# Substitutions in a nanobody against tRNA (cytidine(34)-2'-O)-methyltransferase

The target was tRNA (cytidine(34)-2'-O)-methyltransferase from Pseudomonadota.

Target sequence: MGHSIDIALFEPQIPPNTGNILRLCANTQSHLHLIQPMGFEINEKTLKRAALDYITPNCYTIYPDIDTFLAKQIHKKIWCASTKANTPYHKIRYSPGNILLFGAETHGLPVNILKNYASIRIPMAPDQRSLNLSNSVAIILYHALYQNDFFNLR

Starting nanobody, numbered sequentially rather than by an antibody scheme: QVQLQESGGGLVQAGGSLRLSCAASGSTSSIFVTGWYRQAPGKEREFVAGILSDGDTFYADSVKGRFTISRDNDTVYLQMNSLKPEDTAVYYCAAGPRFIRRRAGLWNYWGQGTQVTVSS

A model of the two together, with the target as the first chain:
């Protein structure tokens, strides 16, 4: 559990994005942190309906709010993904146990989170719309995995 | 508005136990999280254990299985078992309200610290 890179989603609103990210995390042995409120439910029934029933409950953790998540992860390094960040994601050295925190599709991350945690962005052409959440996660996660020689992945 | 007072520190031999107490007073209903930090001389302050207002607990890896945090009303305890010389530090109680509601960090209130010395 502490041997890879974790992903955290703040108040995710779009079920297909979260489903794609859950599959991605299972395939990369990355733990997924889901921070409520969400626009949908995650349980055994909804996972089975989405053909994600191979995903075990120990692959993800659901938190009632961001405060609970931050408190429980107080000893972990958290990188916030934001289009407002000054630092490109590829300029960072990612270490085992780091958490990549992504904002909600509809409203992003709260300002006080962005002010108090280190943040990173994906370089994009100017004046373009944000990337889909699942694409953003995959881009940054696989760069972090590459930096760590993909841990035990083949 | 919230005052924290630690007690229970002292000298103990390796393998021994100590129980630290953190008594909170003042506007204690606003507290969401209470925790323990420690700082050895010349080192940075490091997280040890925390407890949420609903009783949920969490620990640093270095103390899991040896330390237990608990709460009784406005007093938070840290039971420290199987103590090692590397546990020697000043232990600080810290507390704070929900982070998202305030602009300050997670920990708004700190105690003065209590010394724990583990001899080999």
């Amino acid at each position: 559990m502490g041997h890879s890179i974790d992903i955290a989603l703040f108040e995710p609103q779009i079920p297909p994005n979260t489903g794609n990210i859950l599959r991605l995390c299972a395939n990369t042995q990355s733990h997924l942190h889901l921070i409520q409120p969400m626009g949908f439910e995650i349980n055994e029934k909804t996972l089975k309906r989405a053909a994600l029933d191979y995903i075990t409950p120990n692959c993800y953790t659901i938190y009632p709010d961001i405060d609970t998540f931050l408190a429980k992860q107080i000893h972990k390094k958290i990188w916030c993904a934001s289009t407002k960040a000054n630092t490109p994601y590829h300029k960072i050295r990612y270490s085992p146990g780091n958490i990549l925190l992504f904002g909600a599709e509809t409203h992003g991350l709260p300002v006080n989170i962005l002010k108090n945690y280190a943040s990173i962005r994906i370089p994009m052409a100017p004046d373009q719309r944000s990337l889909n959440l699942s694409n953003s996660v995959a881009i940054i996660l696989y760069h972090a995995l590459y930096q760590n020689d993909f841990f035990n992945l083949r | 508005q919230v005052q924290l007072q630690e007690s229970g520190g002292g000298l103990v031999q390796a393998g021994g136990s100590l129980r630290l107490s953190c008594a909170a007073s003042g506007s204690t209903s606003s507290i969401f999280v209470t925790g323990w930090y420690r700082q050895a001389p010349g080192k940075e302050r490091e997280f040890v254990a925390g407890i949420l207002s609903d009783g949920d607990t969490f620990y640093a890896d270095s103390v899991k299985g040896r330390f237990t945090i608990s709460r009784d009303n406005d007093t938070v305890y840290l039971q420290m078992n199987s103590l090692k010389p590397e546990d020697t530090a000043v232990y600080y109680c810290a507390a704070g309200p929900r982070f998202i509601r305030r602009r300050a960090g997670l920990w708004n209130y700190w105690g003065q610290g209590t010394q724990v010395t583990v001899s080999s």

All structures and binding outcomes described here were computed, and none was measured in an experiment.

1. The starting design served as the first baseline. Four binder residues were changed: Leu52 to Phe, Asp56 to Arg, Arg98 to Gln and Arg102 to Glu. Leu52 had rested on target Thr68, and Arg102 had made a backbone hydrogen bond to target Asn112. Salt bridges had joined Asp56 to target Lys72, and Arg98 to target Asp65 and Asp67. Introducing these substitutions was predicted to lower binding sharply. No reliable pose emerged, plausibly because the charge pairing was gone, although no single substitution could be blamed.

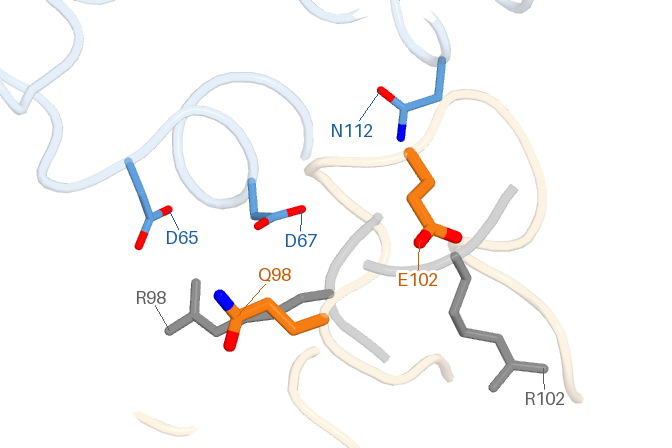
Arg98 to Gln and Arg102 to Glu, overlaid on the earlier pose, with old side chains gray, new ones orange, and target Asp65, Asp67 and Asn112 blue. Only one of the repeated predictions is pictured each time, with dashes for its possible hydrogen bonds; a bond that most other predictions lack is treated as absent in the text.

2. Binder Leu106, a CDR3 residue lying against target Ala71 and Ile74, was changed to Gly. With this substitution, the modelled complex seemed about as tightly bound, and the baseline was kept. Gly106 had no lasting contact with the target, which suggested that the leucine contributed little in this pose.

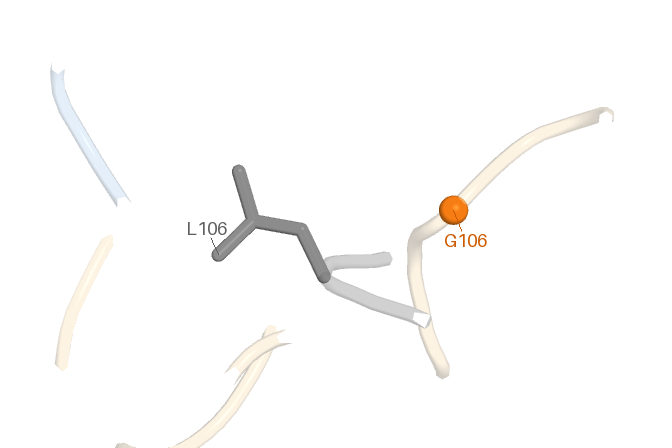
Leu106 to Gly, with the old binder overlaid on the new pose and no target residue near enough to draw.

3. This step changed binder Phe32 to Ser, Leu52 to Thr, Phe58 to Met and Phe99 to Tyr. Between them, the first three had covered target Asp67, Thr68, Ala71 and Lys72, while Phe99 had lain among target Leu70, Asn112, Ile113, Asn116 and Tyr117. Modelling suggested that the binder lost much of its affinity. It could not be placed with confidence, perhaps because several nonpolar contacts were weakened at once.

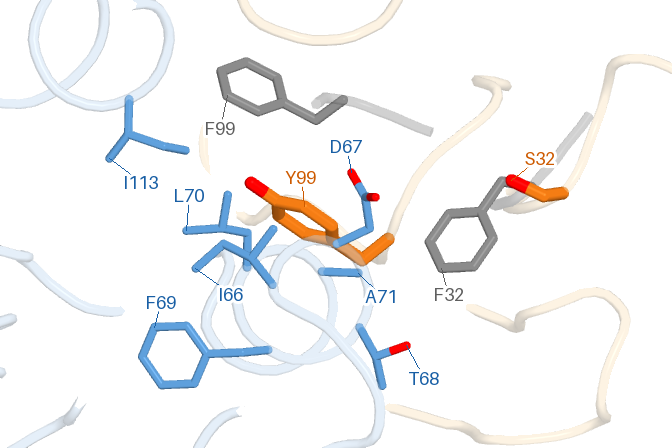
Phe99 to Tyr and Phe32 to Ser, overlaid on the earlier pose near target residues including Asp67, Leu70 and Ile113.

4. Binder Asp56 in CDR2, the salt-bridge partner of target Lys72, was changed to Leu. The model suggested that this left affinity far lower than before, and it gave no dependable pose. Leucine is close to aspartate in size but cannot pair with lysine, so the negative charge probably mattered. Its removal may also have contributed in step 1.

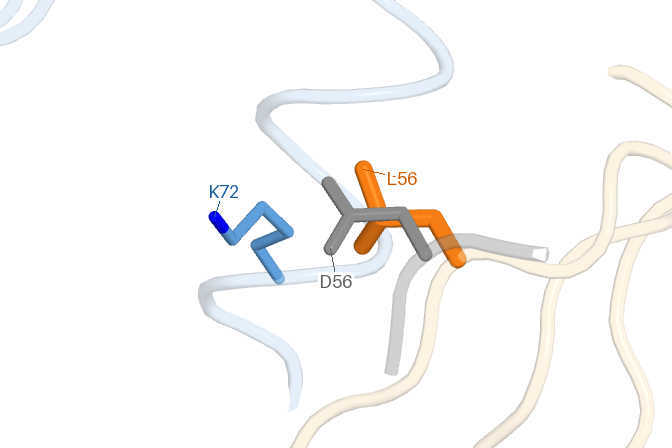
Asp56 to Leu, beside target Lys72.

5. Four substitutions were made in the binder's CDR3: Phe99 to Glu, Arg101 to Asn, Arg102 to Gln and Arg103 to Lys. Phe99 had occupied the patch around target Leu70 and Ile113, and Arg101 had lacked a steady partner. Arg102 had bonded to target Asn112, and Arg103 had sat near the like charge of target Lys115. Introducing the set was predicted to raise binding, and the variant became the baseline. The pose shifted, and Glu99 and Asn101 both hydrogen-bonded to target Asn116. Gln102 bonded to the target backbone at Lys76 and Ile78, and Lys103 did so at Lys115. Both also lay against target Tyr117 and paired backbone to backbone with target Asn116. Binder Ile100 moved onto target Leu70 and Ala71, while Arg98 lost its bridge to target Asp65. The new polar network probably outweighed the lost aromatic packing, though the share of each substitution was unresolved.

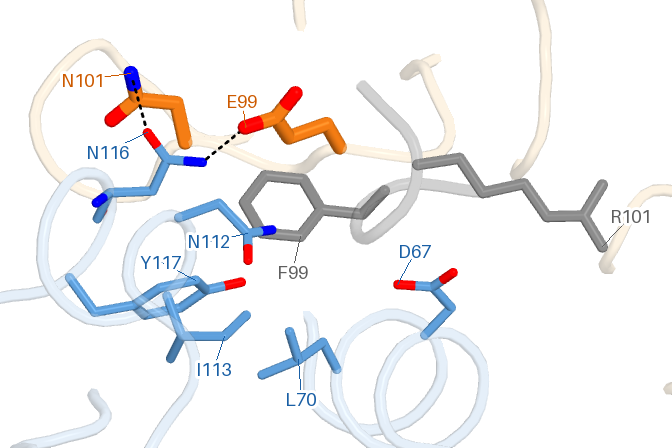
Phe99 to Glu and Arg101 to Asn, with target Asp67, Leu70, Asn112, Ile113, Asn116 and Tyr117.

6. Binder Ile100, in contact with target Leu70, Ala71 and Ile74, was changed to Thr. With this substitution, the modelled complex seemed more loosely bound. Thr100 hydrogen-bonded to target Asp67 in a shifted pose, and binder Gln102 lost its hold on target Lys76, Lys77 and Ile78. A smaller, polar side chain apparently anchored the loop less well on the hydrophobic patch.

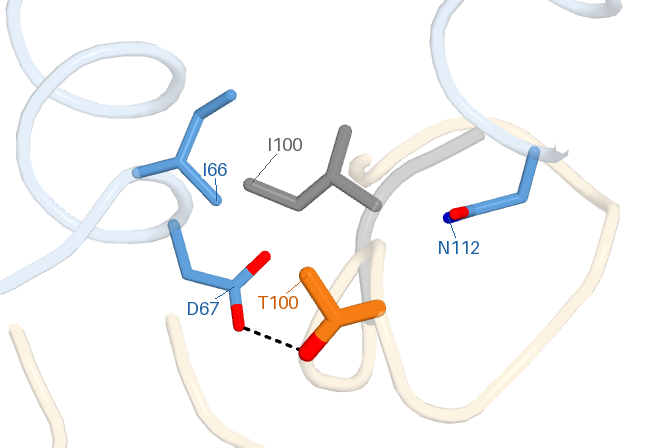
Ile100 to Thr, with the old binder overlaid on the new pose near target Ile66, Asp67 and Asn112.

7. Binder Phe58 in CDR2, which lay against target Ala71 and Lys72, was changed to Tyr. Modelling suggested that the binder lost a great deal of affinity, and no trustworthy pose was found. Tyrosine adds only a hydroxyl, so the site may have lacked room or a hydrogen-bond partner for it.

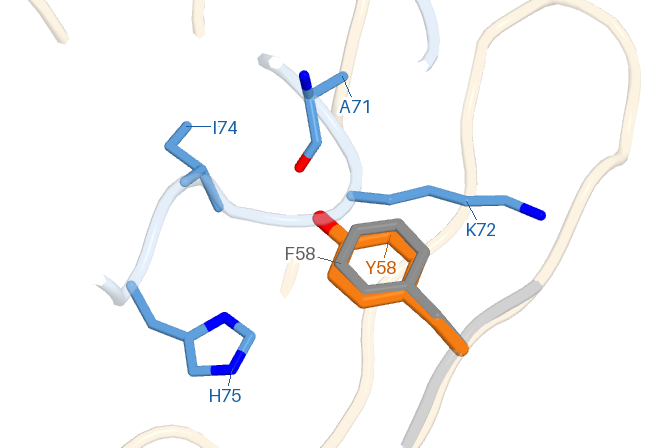
Phe58 to Tyr, overlaid on the earlier pose beside target Ala71, Lys72, Ile74 and His75.

8. Binder Ala104, a CDR3 residue without a stable target contact, was changed to Lys. The model suggested that this left affinity higher than before, and the substitution was carried forward. Lys104 made no stable contact either, so the contacts did not explain the gain.

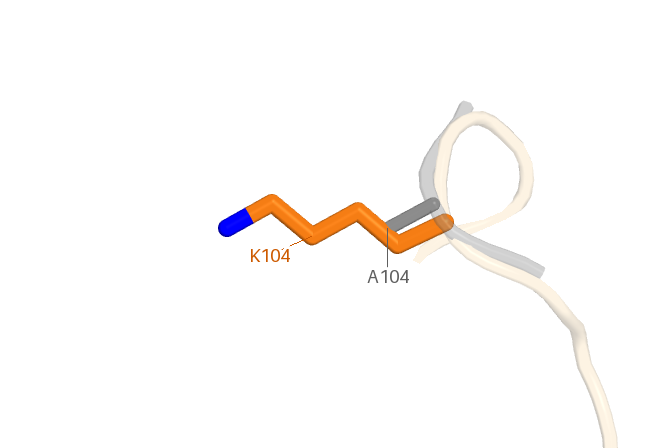
Ala104 to Lys, with no target residue near enough to draw.

9. Binder Pro97 was changed to Gly and Asn108 to Ala. Neither CDR3 residue had touched the target consistently. Introducing the pair was predicted to lower binding. The new residues also stayed clear of the target, but the pose moved, separating binder Phe32, Phe47 and Leu52 from target Ala71, His75 and Lys72, respectively. An indirect effect on loop shape seemed likely.

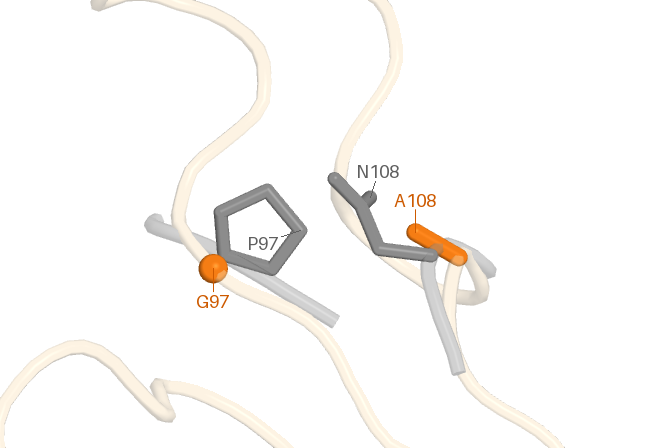
Pro97 to Gly and Asn108 to Ala, with the old binder overlaid on the new pose and no target residue in range.

10. This step changed binder Phe58 to Leu, Arg98 to Val, Ile100 to Leu and Asn101 to Thr. Phe58 and Ile100 had pressed on the target helix around Ala71, Arg98 had paired with target Asp67, and Asn101 had bonded to target Asn116. With these substitutions, the modelled complex seemed much more loosely bound. No pose was well supported. The lost salt bridge and the reshaped nonpolar side chains could each have contributed.

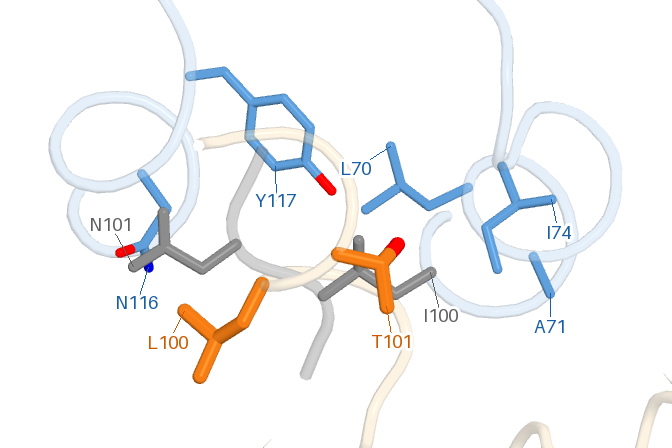
Ile100 to Leu and Asn101 to Thr, with target Leu70, Ala71, Ile74, Asn116 and Tyr117.

11. Binder Arg98, which lay along target Asp67 and formed a salt bridge with it, was changed to His. Modelling suggested that the binder lost affinity by a wide margin, and its placement became uncertain. Histidine is shorter and mostly uncharged at neutral pH, so it probably could not maintain the bridge.

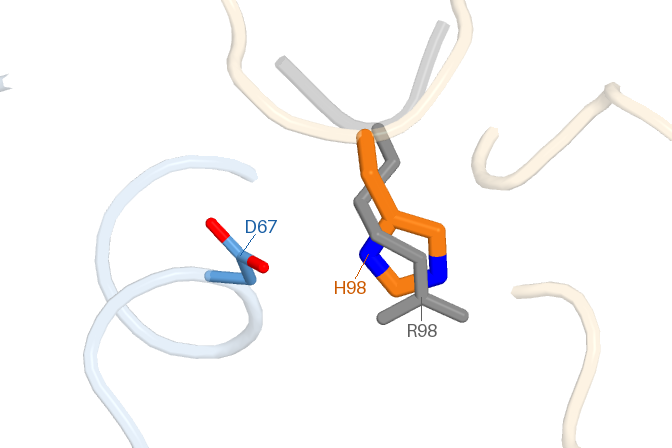
Arg98 to His, beside target Asp67.

12. Binder Glu99 was changed to Lys, Asn101 to Leu, Gln102 to Glu and Lys103 to Phe. All four had hydrogen-bonded with target Asn116. The model suggested that the substitutions left affinity far lower than before. In a shifted pose, Leu101 settled among target Leu70, Asn112, Ile113 and Asn116, and Lys99 made a backbone hydrogen bond to target Asp67. Glu102 only grazed target Asn112, and Phe103 had no steady partner. The added nonpolar contact apparently could not replace the hydrogen-bond network.

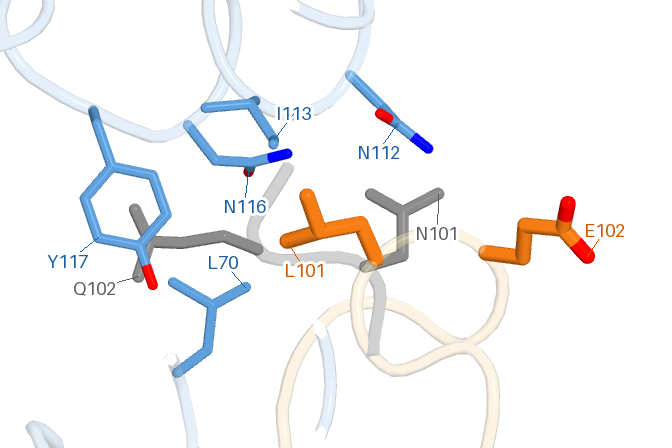
Asn101 to Leu and Gln102 to Glu, with the old binder overlaid on the new pose near target Leu70, Asn112, Ile113, Asn116 and Tyr117.

13. Binder Val33 in CDR1 was changed to Tyr, and Asn101 to Thr. Val33 had lightly touched target Ala71 and Ile74, and Asn101 had bonded to target Asn116. Introducing both was predicted to lower binding greatly, and no reliable pose resulted. Crowding by the ring or loss of the asparagine's bond could have been responsible.

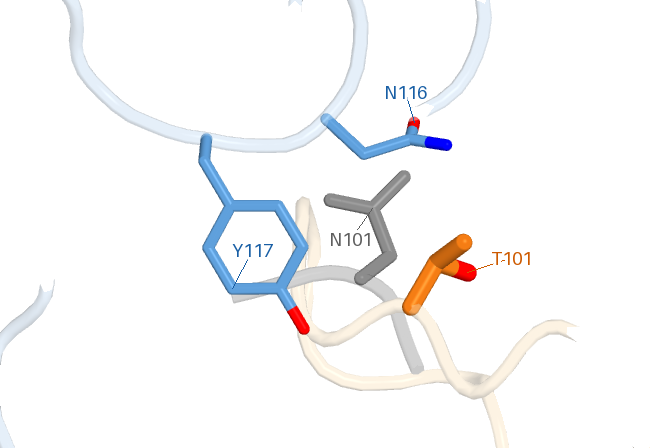
Asn101 to Thr, beside target Asn116 and Tyr117.

14. Binder Val33, at the edge of target Ala71 and Ile74, was changed to Phe, and Arg98, the partner of target Asp67, to Ala. With these substitutions, the modelled complex seemed far more loosely bound, and its geometry was unresolved. Given step 11, losing the arginine may have been enough, so the effect of Phe33 remained unknown.

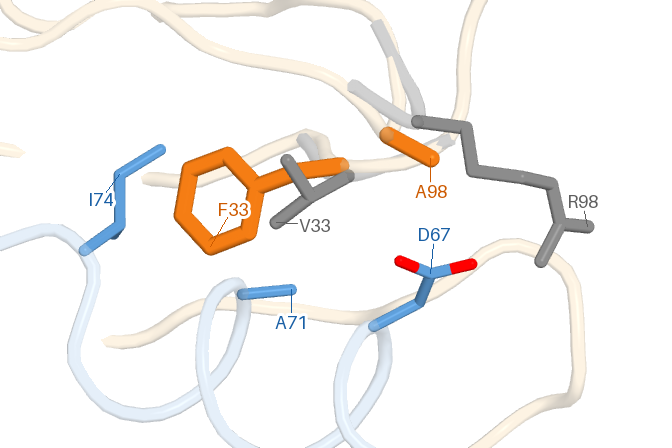
Val33 to Phe and Arg98 to Ala, overlaid on the earlier pose near target Asp67, Ala71 and Ile74.

15. Binder Asn101 and Lys103 were both changed to Arg. Each had bonded with target Asn116, and Lys103 had also contacted target Lys115 and Tyr117. Modelling suggested that the binder lost much of its affinity. The pose shifted, placing Arg101 against target Ile66 and Ile113 and leaving Arg103 only a backbone hydrogen bond to target Asn116. Binder Glu99 lost its bond to that residue. The bulkier side chains probably disrupted the polar network.

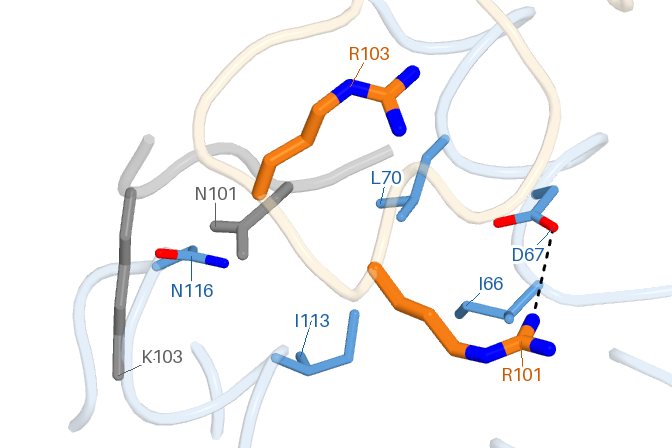
Asn101 to Arg and Lys103 to Arg, with the old binder overlaid on the new pose near target residues including Ile66, Ile113 and Asn116.

16. Binder Asn101, bonded to target Asn116, was changed to Arg on its own. The model suggested that this left affinity far lower than before. The pose moved, Arg101 merely brushed target Asn112, and binder Glu99 again parted from target Asn116. This substitution could thus have accounted for step 15, and the site appeared to suit a short, neutral amide.

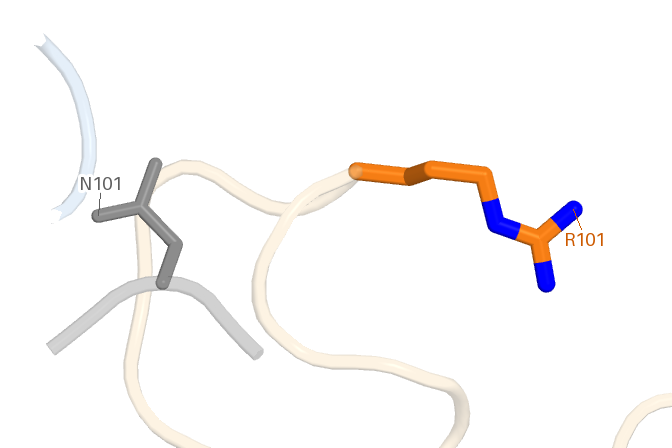
Asn101 to Arg, with the old binder overlaid on the new pose and no target residue near enough to draw.

17. Binder Gly96 in CDR3, which had no regular contact with the target, was changed to Ala. Introducing this substitution was predicted to raise binding greatly, and the variant became the baseline. Ala96 just reached target Ile74, and binder Phe58 gained contact with target His75. Some contacts lapsed, including those of binder Ile100 with target Leu70 and binder Gln102 with the backbone of target Lys76. These small changes did not explain so large a gain, and alanine may instead have steadied the base of the loop.

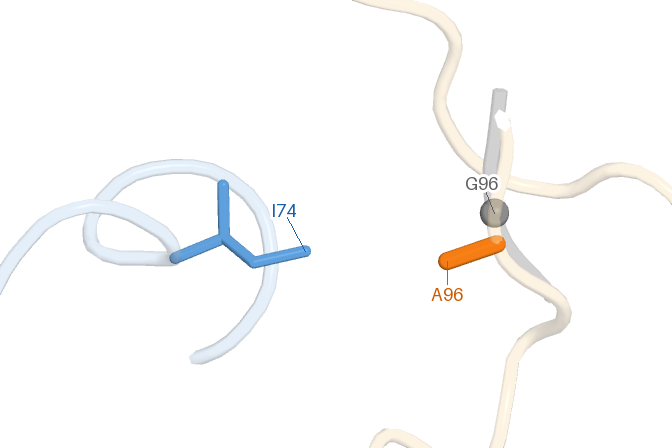
Gly96 to Ala, beside target Ile74.

18. Binder Pro97 and Leu106 were both changed to Gly. Pro97 had lacked a steady target contact, and Leu106 had rested on target Ile74. With these substitutions, the modelled complex seemed more tightly bound, and both were kept. Gly106 only skimmed target Ile74, but binder Ile100 regained target Leu70, and binder Gln102 its bond to target Lys76. The glycines may have let the loop settle more closely. Neither had brought a gain in the variants of steps 2 and 9, so the benefit probably depended on their pairing or on the surrounding sequence.

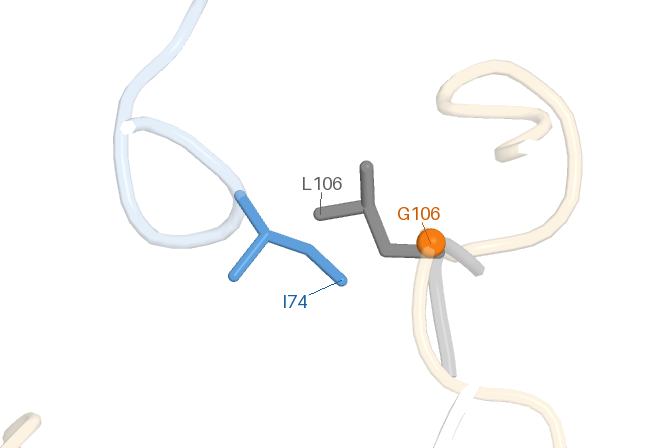
Leu106 to Gly, beside target Ile74.

The design from step 18 was the best overall, with a confidently modelled interface and predicted binding far stronger than at the start. It carried Gly96 to Ala, Pro97 to Gly, Phe99 to Glu, Arg101 to Asn, Arg102 to Gln, Arg103 to Lys, Ala104 to Lys and Leu106 to Gly.

Final sequence: QVQLQESGGGLVQAGGSLRLSCAASGSTSSIFVTGWYRQAPGKEREFVAGILSDGDTFYADSVKGRFTISRDNDTVYLQMNSLKPEDTAVYYCAAAGREINQKKGGWNYWGQGTQVTVSS

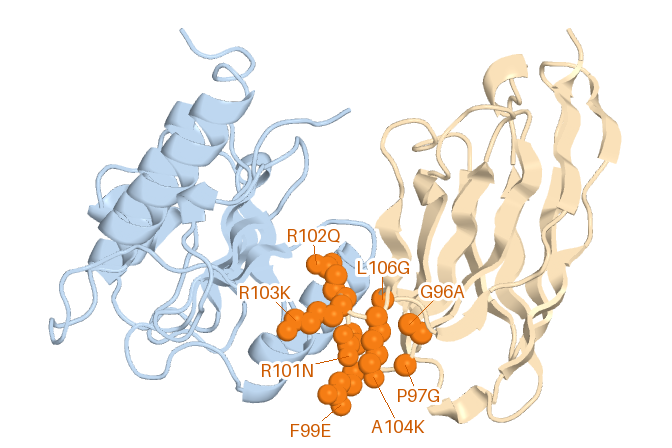
The whole final complex, with the target pale blue, the binder pale orange and the side chains that differ from the start as orange spheres.

The predictions favored a binder that gripped the target helix around Ala71 with a salt bridge on either side. This called for an acidic residue at binder position 56, facing target Lys72, and a long, positive side chain at 98, facing target Asp67. Nonpolar binder residues covered the helix and its adjoining loop, with Ile100 on target Leu70, Ala71 and Ile74, and Phe58 on target Lys72 and His75. Binder Phe32, Val33, Phe47, Leu52 and Trp107 completed this surface, although none was tested alone.

Around target Asn116, the predictions favored hydrogen-bonding residues in CDR3: Glu99, Asn101, Gln102 and Lys103, the last two also engaging the target backbone. Of these, only Asn101 was probed individually. Binder positions with little or no contact mattered too, with Ala96, Lys104 and the pair Gly97 and Gly106 preferred, possibly through effects on loop shape.

The predictions disfavored neutralizing either salt-bridge residue, adding a hydroxyl at binder position 58, and placing threonine at 100 or arginine at 101. Aromatic residues at binder position 33 also fared poorly, but were tried only alongside other substitutions.